Designing a nanobody against a GIY-YIG domain protein

The target was a GIY-YIG domain-containing protein from Eubacteriales, with this sequence: MGSRNEIRAEKEWEDMNYTYILKCSDETLYTGWTNDLEKRINAHNAGKGAKYTKNRRPVELAYYEEFATKEEAMSREYAIKQLTRRKKEELIKKGHPGIQFGT

The site spanned strands, helices and nearby loops, mixing aromatic and aliphatic side chains with exposed glutamates. The binder was a 124-residue nanobody, which started as: QVQLQESGGGLVQAGGSLRLSCTTSGFTTIILLMSWFRQAPGEEREFVGAITWIRGRTDYADSVKGRFTISRDNAKNTFYLQMNSLKTEDTAVYYCAKSRNLGLLRRPEEYDYWGQGTQVTVSS

This is the structural model for those sequences.
Amino acid sequence: MGSRNEIRAEKEWEDMNYTYILKCSDETLYTGWTNDLEKRINAHNAGKGAKYTKNRRPVELAYYEEFATKEEAMSREYAIKQLTRRKKEELIKKGHPGIQFGT
Amino acid sequence: QVQLQESGGGLVQAGGSLRLSCTTSGFTTIILLMSWFRQAPGEEREFVGAITWIRGRTDYADSVKGRFTISRDNAKNTFYLQMNSLKTEDTAVYYCAKSRNLGLLRRPEEYDYWGQGTQVTVSS
């Protein structure tokens, strides 16, 4: 029975919601939310993600936060969108201390 | 400077084990997909296995399943390839590679950063 319980636990983790920041090819930052981070990033790079990122590909993930609910992720997305570029960079640095912004 | 550096290669007898490391530095973004490839002289690069960041999902070539394991240490920005029950046909230069796209991709052209490689030689 342990394998079935392990499978259900993995499935519960896959139901998470994400607020994320992308770094675009022009070095601008894009904030979004999704329930499937891998699929969303692939969509952005395929030109099927958002109008803003379509002409700024390739994009790369710079930051994310996980939430149990869609409402939490959407609320956090709104909050992050209100931040200045510098504040977003501080958030990214604190979330991933090994990441350094060059030049 | 974005860098991928493999280490841990060497000479080992068949049936032995090695652990390769791929240390990453200089990235300003999260490495979402890291893969190991290998290349014997005169051959094309062959997929060995991959691991994703978010869920730690792994994918392995049939030739290494059950013998090789990929893992990561996020605190050290390092990915590992544990190779057990090594065979002479595992002799190759091993490369780690990073893709900006997510998913378990087995084609070398889908990867945009590569390490310099580390030699693994398995003797009989």

All structures and binding effects here were computed rather than measured, and may be mistaken. Numbering is sequential along each chain, and every replacement was in the binder.

In the starting model, CDR1 lay against the target strand running from Glu60 to Tyr64. CDR2 reached target Trp13, Tyr18, Leu37 and Tyr64, while CDR3 met Glu60 and the helix carrying Glu38 and Asn42. Each mutant was made from the running best, initially this design.

1. Thr29Tyr with Arg55Tyr was a probable impairment to binding. In CDR1, Thr29 had hydrogen-bonded to target Glu60 and nestled against Lys23 and Leu61; in CDR2, Arg55 had lain on target Trp13 and bonded to its backbone. The mutant could not be placed reliably, so the idea that rigid rings disrupted these bonds is only an inference.

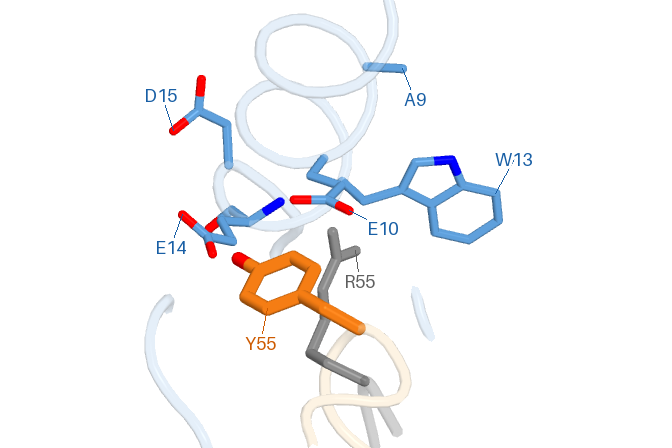
Arg55Tyr is overlaid on the earlier pose near target Trp13, with the old side chain gray, the new one orange and target residues blue. Only one of the repeated predictions is pictured each time, with dashes for its possible hydrogen bonds; the text counts only contacts that most of the models share.

2. With Phe27Asn and Thr52Lys engineered in, the binder was predicted to be a looser partner. Phe27 in CDR1 had only grazed the target loop from Gly98 to Gln100, and Thr52 in CDR2 had made no steady contact. No dependable pose emerged, and those sparse contacts did not explain the decline.

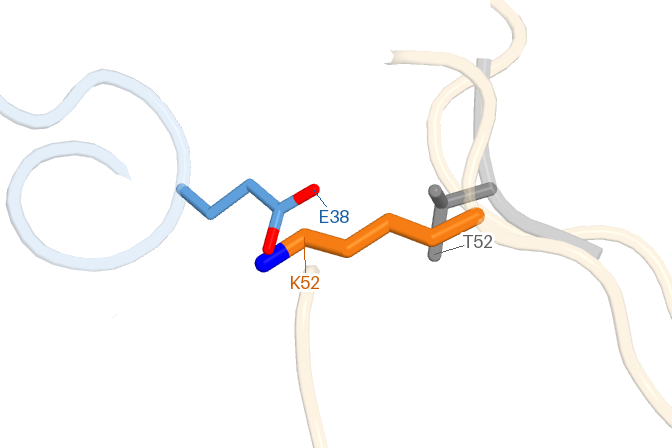
Thr52Lys is overlaid on the earlier pose with target Glu38.

3. The computed affinity of the Phe27Leu, Gly103Ile mutant seemed about the same as that of the running best. Leu27 formed a main-chain hydrogen bond with target Gln100. In CDR3, Ile103 rested on target Asn42 and bonded to it through its own backbone, where glycine had made no lasting contact. The additions brought no clear benefit, and neither replacement was kept.

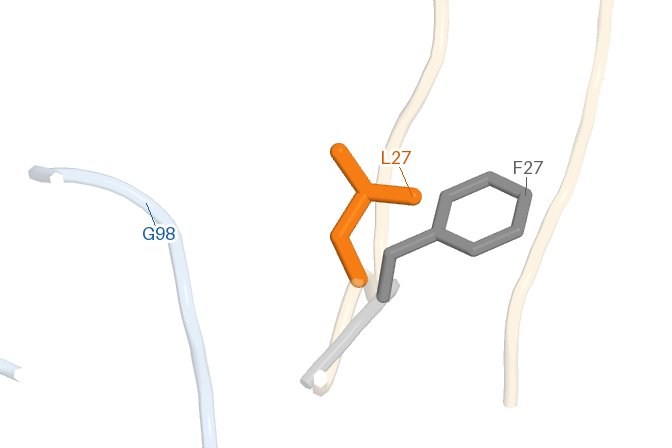
Phe27Leu is shown with target Gly98.

4. Once Thr29Leu and Leu102Lys were made, the binder was expected to grip more loosely. Leucine lacks the hydroxyl that Thr29 offered target Glu60. Leu102 in CDR3 had leaned on target Glu38, so a lysine there might have formed a salt bridge, but the model gave no trustworthy pose to support one.

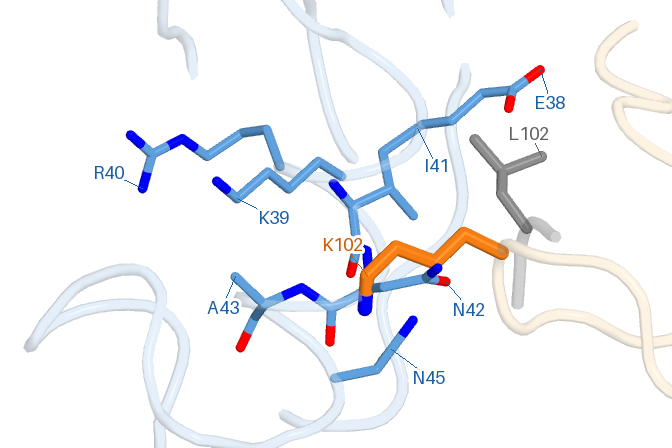
Leu102Lys is overlaid on the earlier pose near target Glu38, Ile41 and Asn42.

5. The predicted effect of Thr29Asn with Trp53Tyr was unfavorable for binding. Asparagine kept position 29 polar but gave up threonine's methyl group, and tyrosine shrank the CDR2 ring that had rested on target Tyr64. With the mutant's placement uncertain, neither change could be singled out.

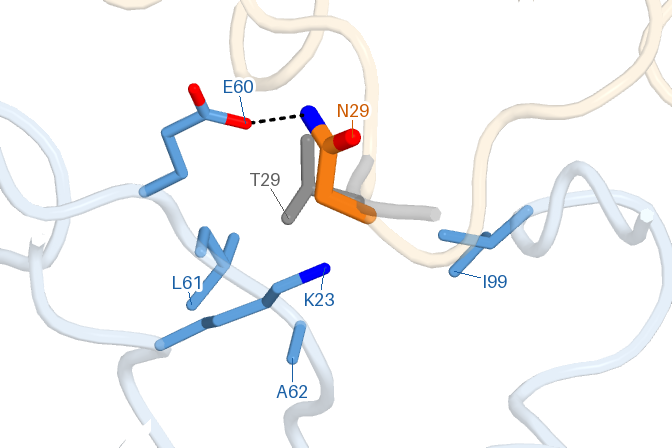
Thr29Asn is shown with target Lys23, Glu60 and Leu61.

6. Thr29Ile with Arg100Asn was modelled as a probable setback. Isoleucine preserves threonine's branching but not its hydroxyl, and asparagine removed the long, positive CDR3 side chain that had lain along target Pro58 and Glu60. Both may have cost interactions with that glutamate, though no reliable pose confirmed it.

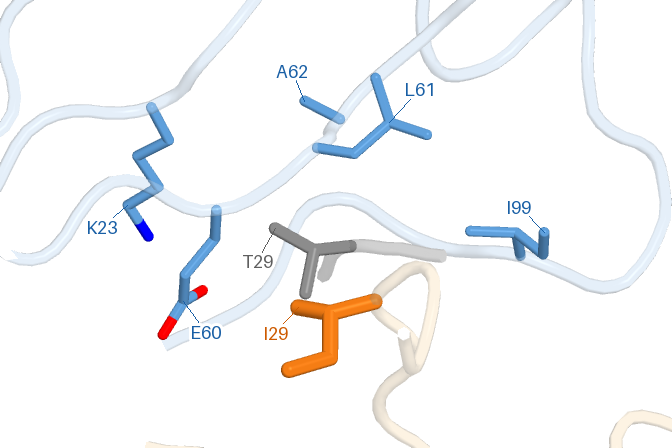
Thr29Ile appears beside target Lys23, Glu60 and Leu61.

7. Introducing Thr28Phe and Asn101His was predicted to give the target a weaker partner. Thr28 in CDR1 had hydrogen-bonded to target Lys23, and Asn101 in CDR3 to target Asn45. Rings may have fitted these polar spots poorly, but the mutant's own contacts remained unresolved.

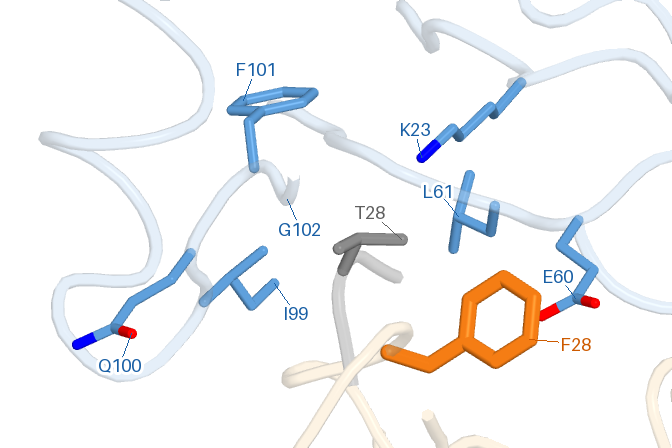
Thr28Phe is overlaid on the earlier pose near target Lys23, Glu60 and Gln100.

8. For Thr29Phe with Leu102Phe, the modelled affinity appeared about level with the running best. Phe29 lay against target Glu60 but lost the hydrogen bond and the contacts with Lys23 and Leu61. Phe102 kept leucine's contacts with target Glu38 and Asn42 and also reached Leu37. A gain there may have offset a loss at 29; the starting design stayed in place.

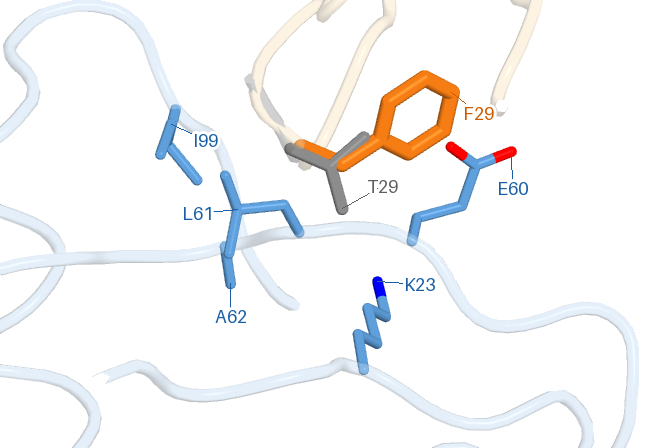
Thr29Phe is shown with target Lys23, Glu60 and Leu61.

9. Once Trp53Arg and Leu102Val were made, the binder was expected to grip more tightly. Arg53 only brushed target Tyr64 and His96, whereas tryptophan had packed against Tyr64. Val102 stayed on target Glu38 but lost the backbone bond to Asn42. These lighter contacts did not account for the gain. The mutant became the running best.

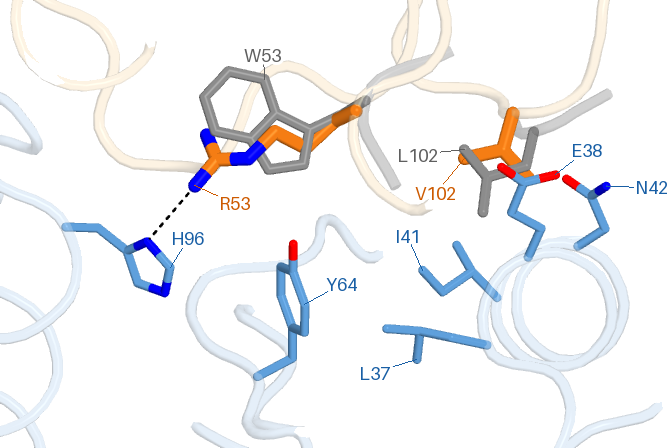
Leu102Val and Trp53Arg are shown with target Glu38, Asn42, Tyr64 and His96.

10. The computed effect of Thr29Asn with Val102Leu was strongly unfavorable for binding. This restored the original leucine beside target Glu38 and again removed the threonine fitted against target Lys23, Glu60 and Leu61. No convincing pose was found, and the loss could not be divided between the replacements.

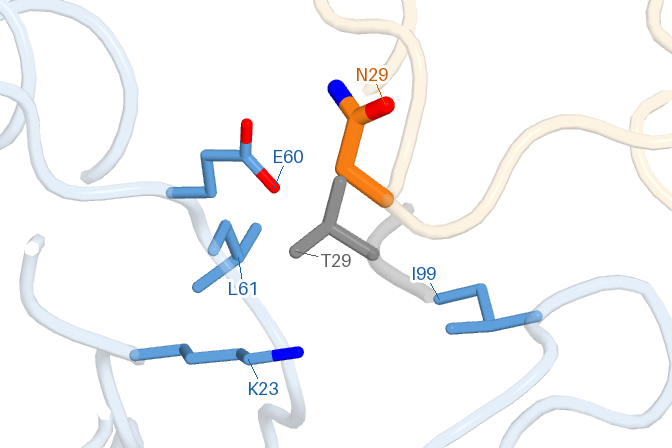
Thr29Asn appears with target Lys23, Glu60, Leu61 and Ile99.

11. Ile30Met with Val102His was, by prediction, a large impairment. Ile30 in CDR1 had paired its backbone with target Leu61 and packed along Leu61 to Tyr64 and against His96. Flexible methionine may have filled that surface less well, or histidine may have crowded valine's place on target Glu38. The pose was too uncertain to tell.

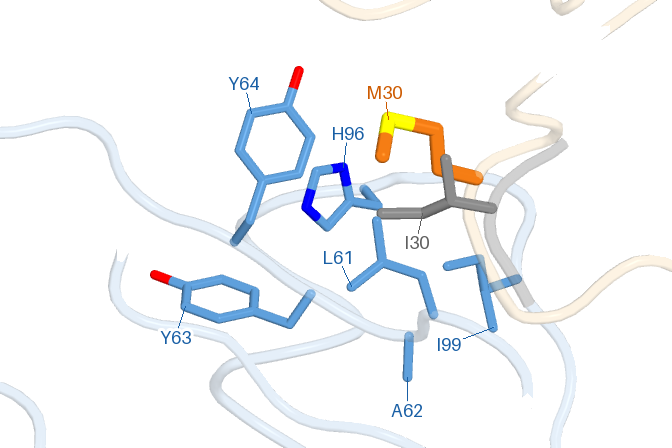
Ile30Met is overlaid on the earlier pose near target Leu61, Tyr63, Tyr64 and His96.

12. With Met34Asp and Gly56Ser built in, the binder was predicted to be a far tighter partner. Neither position, in CDR1 and CDR2 respectively, touched the target steadily before or after. The pose shifted, however, and binder Arg100 left target Pro58. The effect was presumably indirect, perhaps through loop shape, since serine restricts the backbone more than glycine does. Both replacements were carried forward.

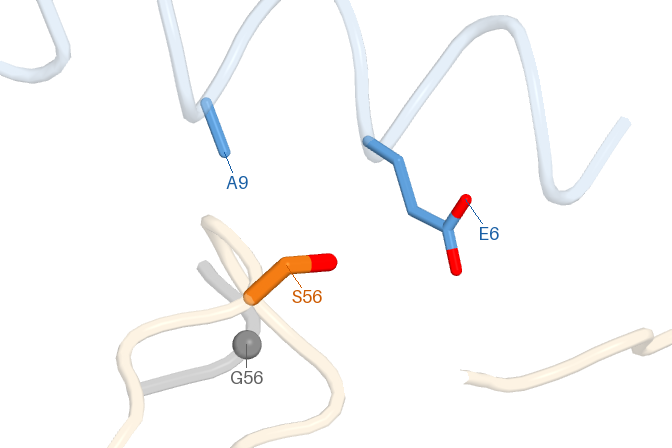
Gly56Ser is shown with target Glu6 and Ala9.

13. The predicted affinity of the Gly26Met, Val102Phe mutant was far below that of the running best. Met26 in CDR1 lost glycine's faint touch on target Gln100. Val102 had by now sat against target Glu38, Ile41 and Asn42, and phenylalanine exchanged Asn42 for Leu37. Although binder Ile54 gained target Tyr64, Thr29 lost its packing on target Lys23 and Glu60, and Ile30 its backbone bond to target Leu61. The added bulk may have levered CDR1 away from the strand in this pose.

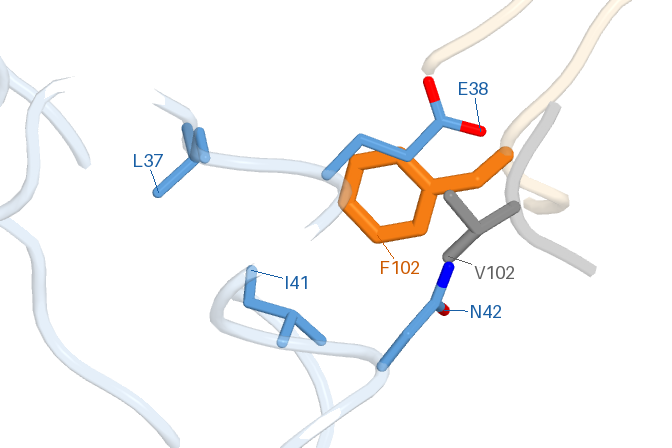
Val102Phe is shown with target Leu37, Glu38, Ile41 and Asn42.

14. After Thr29Asn and Arg53Tyr, the binder was expected to hold the target more loosely. Asn29 still bonded to and packed against target Glu60, but no longer reached Lys23 or Leu61, and binder Ile30 slipped off target Tyr63. Tyr53 retained arginine's hydrogen bond to target His96 and added packing there and on Tyr64. Keeping the bond to Glu60 was apparently not enough.

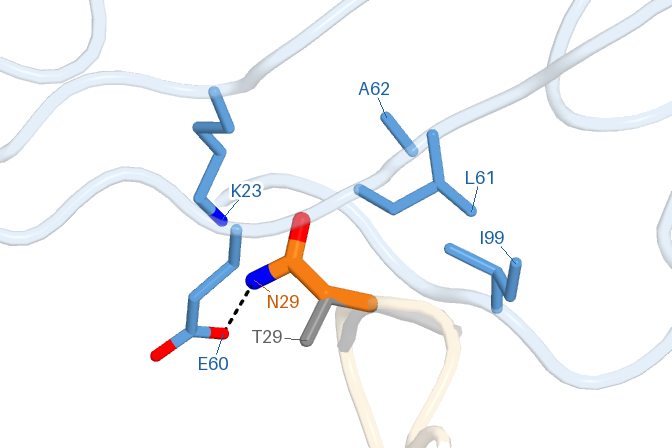
Thr29Asn is drawn with target Lys23, Glu60, Leu61 and Ala62.

15. The modelled effect of Thr29Ser with Arg53Tyr was unfavorable for binding. Serine kept the bond to target Glu60 but lost Lys23 and Leu61, suggesting that threonine's methyl supported that packing. Tyr53 behaved as in the previous mutant, and the backbone of binder Thr28 gained a bond to target Lys23. Since both mutants carried Tyr53, it could also have caused the decline.

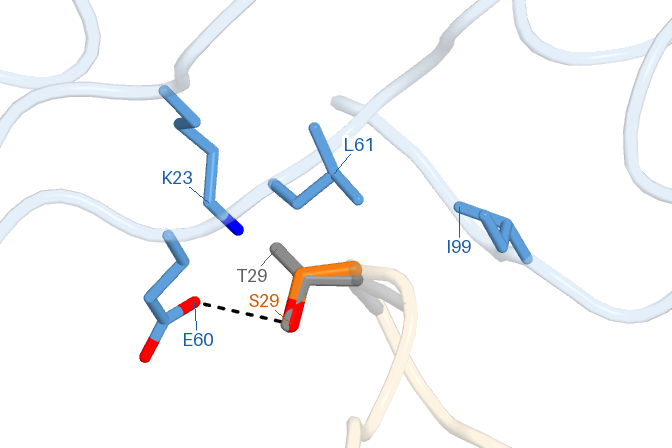
Thr29Ser is shown with target Lys23, Glu60 and Leu61.

16. Ile31Pro with Arg100Ser was computed to be a probable improvement. Ser100 gave up arginine's salt bridge to target Glu60 and made no steady contact, nor did position 31 before or after. Elsewhere, binder Ile54 settled onto target Tyr64. Proline may have stiffened CDR1 next to Ile30, although neither replacement was tested alone. Both entered the running best.

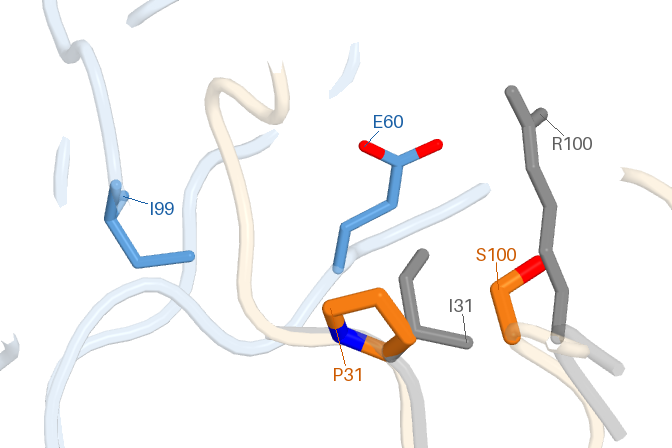
Arg100Ser and Ile31Pro are shown with target Glu60 and Ile99.

17. Engineering in Gly26Gln and Phe27Val was predicted to make a far looser partner. Gly26 had skimmed target Gly98 and Gln100, and Phe27 had by then paired its backbone with Gln100. Neither new residue held a contact, and binder Arg53 lost a hydrogen bond to target Tyr64. Losing glycine's flexibility or adding valine's branch may have reshaped this stretch of CDR1.

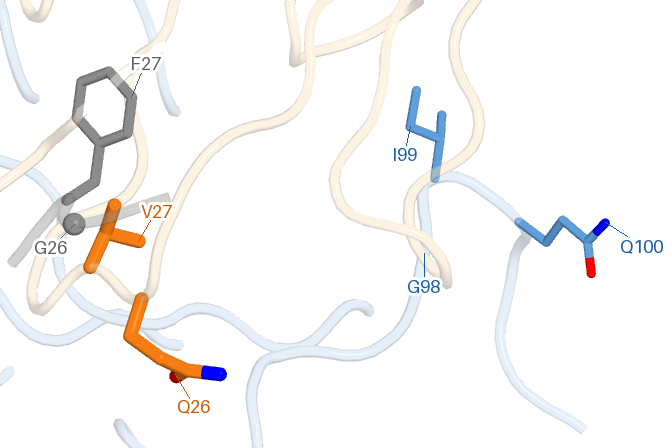
Phe27Val and Gly26Gln are shown with target Gly98, Ile99 and Gln100.

18. With Thr29Asn and Arg53Tyr in this newer background, the computed affinity seemed far lower than that of the running best. Asn29 merely lay against target Glu60, without threonine's hydrogen bond or wider packing. Tyr53 stayed on target Tyr64 but lacked arginine's bonds to Tyr64 and His96. Binder Ile54 also lost target Tyr18 and Tyr64, and a new backbone bond from binder Thr28 to target Lys23 evidently did not compensate.

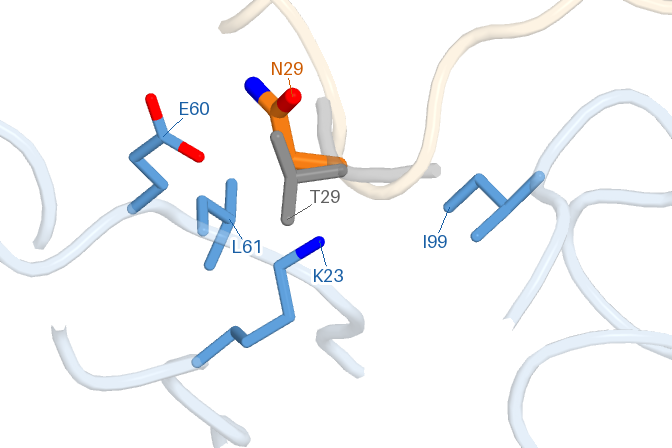
Thr29Asn is shown beside target Lys23, Glu60 and Leu61.

The best design overall was mutant 16, carrying Ile31Pro, Met34Asp, Trp53Arg, Gly56Ser, Arg100Ser and Leu102Val. It was predicted to bind far better than the start, with a confidently modelled interface. Its sequence was: QVQLQESGGGLVQAGGSLRLSCTTSGFTTIPLLDSWFRQAPGEEREFVGAITRIRSRTDYADSVKGRFTISRDNAKNTFYLQMNSLKTEDTAVYYCAKSSNVGLLRRPEEYDYWGQGTQVTVSS

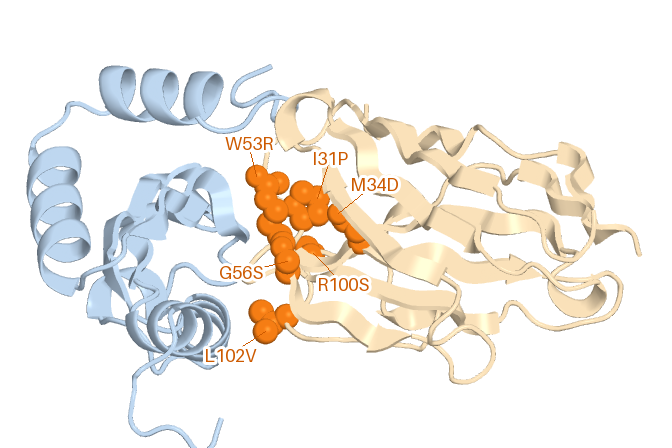
The whole final complex is shown with the target pale blue, the binder pale orange and the side chains that differ from the start as orange spheres.

The predictions favored a binder that held CDR1 closely against the target strand. Binder Thr29 combined a hydroxyl for target Glu60 with compact packing on Lys23 and Leu61. Binder Ile30 supplied a backbone bond to target Leu61 and a branched hydrophobic side chain for the surface around Tyr63, Tyr64, His96 and Ile99. On either side, binder Leu32 covered target Ile41 and Leu61, and the backbone of Phe27 paired with target Gln100.

In CDR2, the favored design had a long hydrogen-bond donor, Arg53, for target Tyr64 and His96, and an aliphatic Ile54 for target Tyr18, Leu37, Glu38 and Tyr64. Binder Arg55 lay on target Trp13 and bonded to Tyr18 and the Asn35 backbone, while binder Arg57 formed a salt bridge with target Glu38. In CDR3, the small hydrophobic Val102 fitted the target helix at Glu38, Ile41 and Asn42.

The predictions generally went against mutants that replaced Thr29 or Ile30, changed Gly26, put tyrosine at 53 or enlarged Val102, although paired replacements left individual blame uncertain. Extra contacts alone were not rewarded, and the largest predicted gain came from positions with no steady contact, so residues that may shape the loops deserve attention too.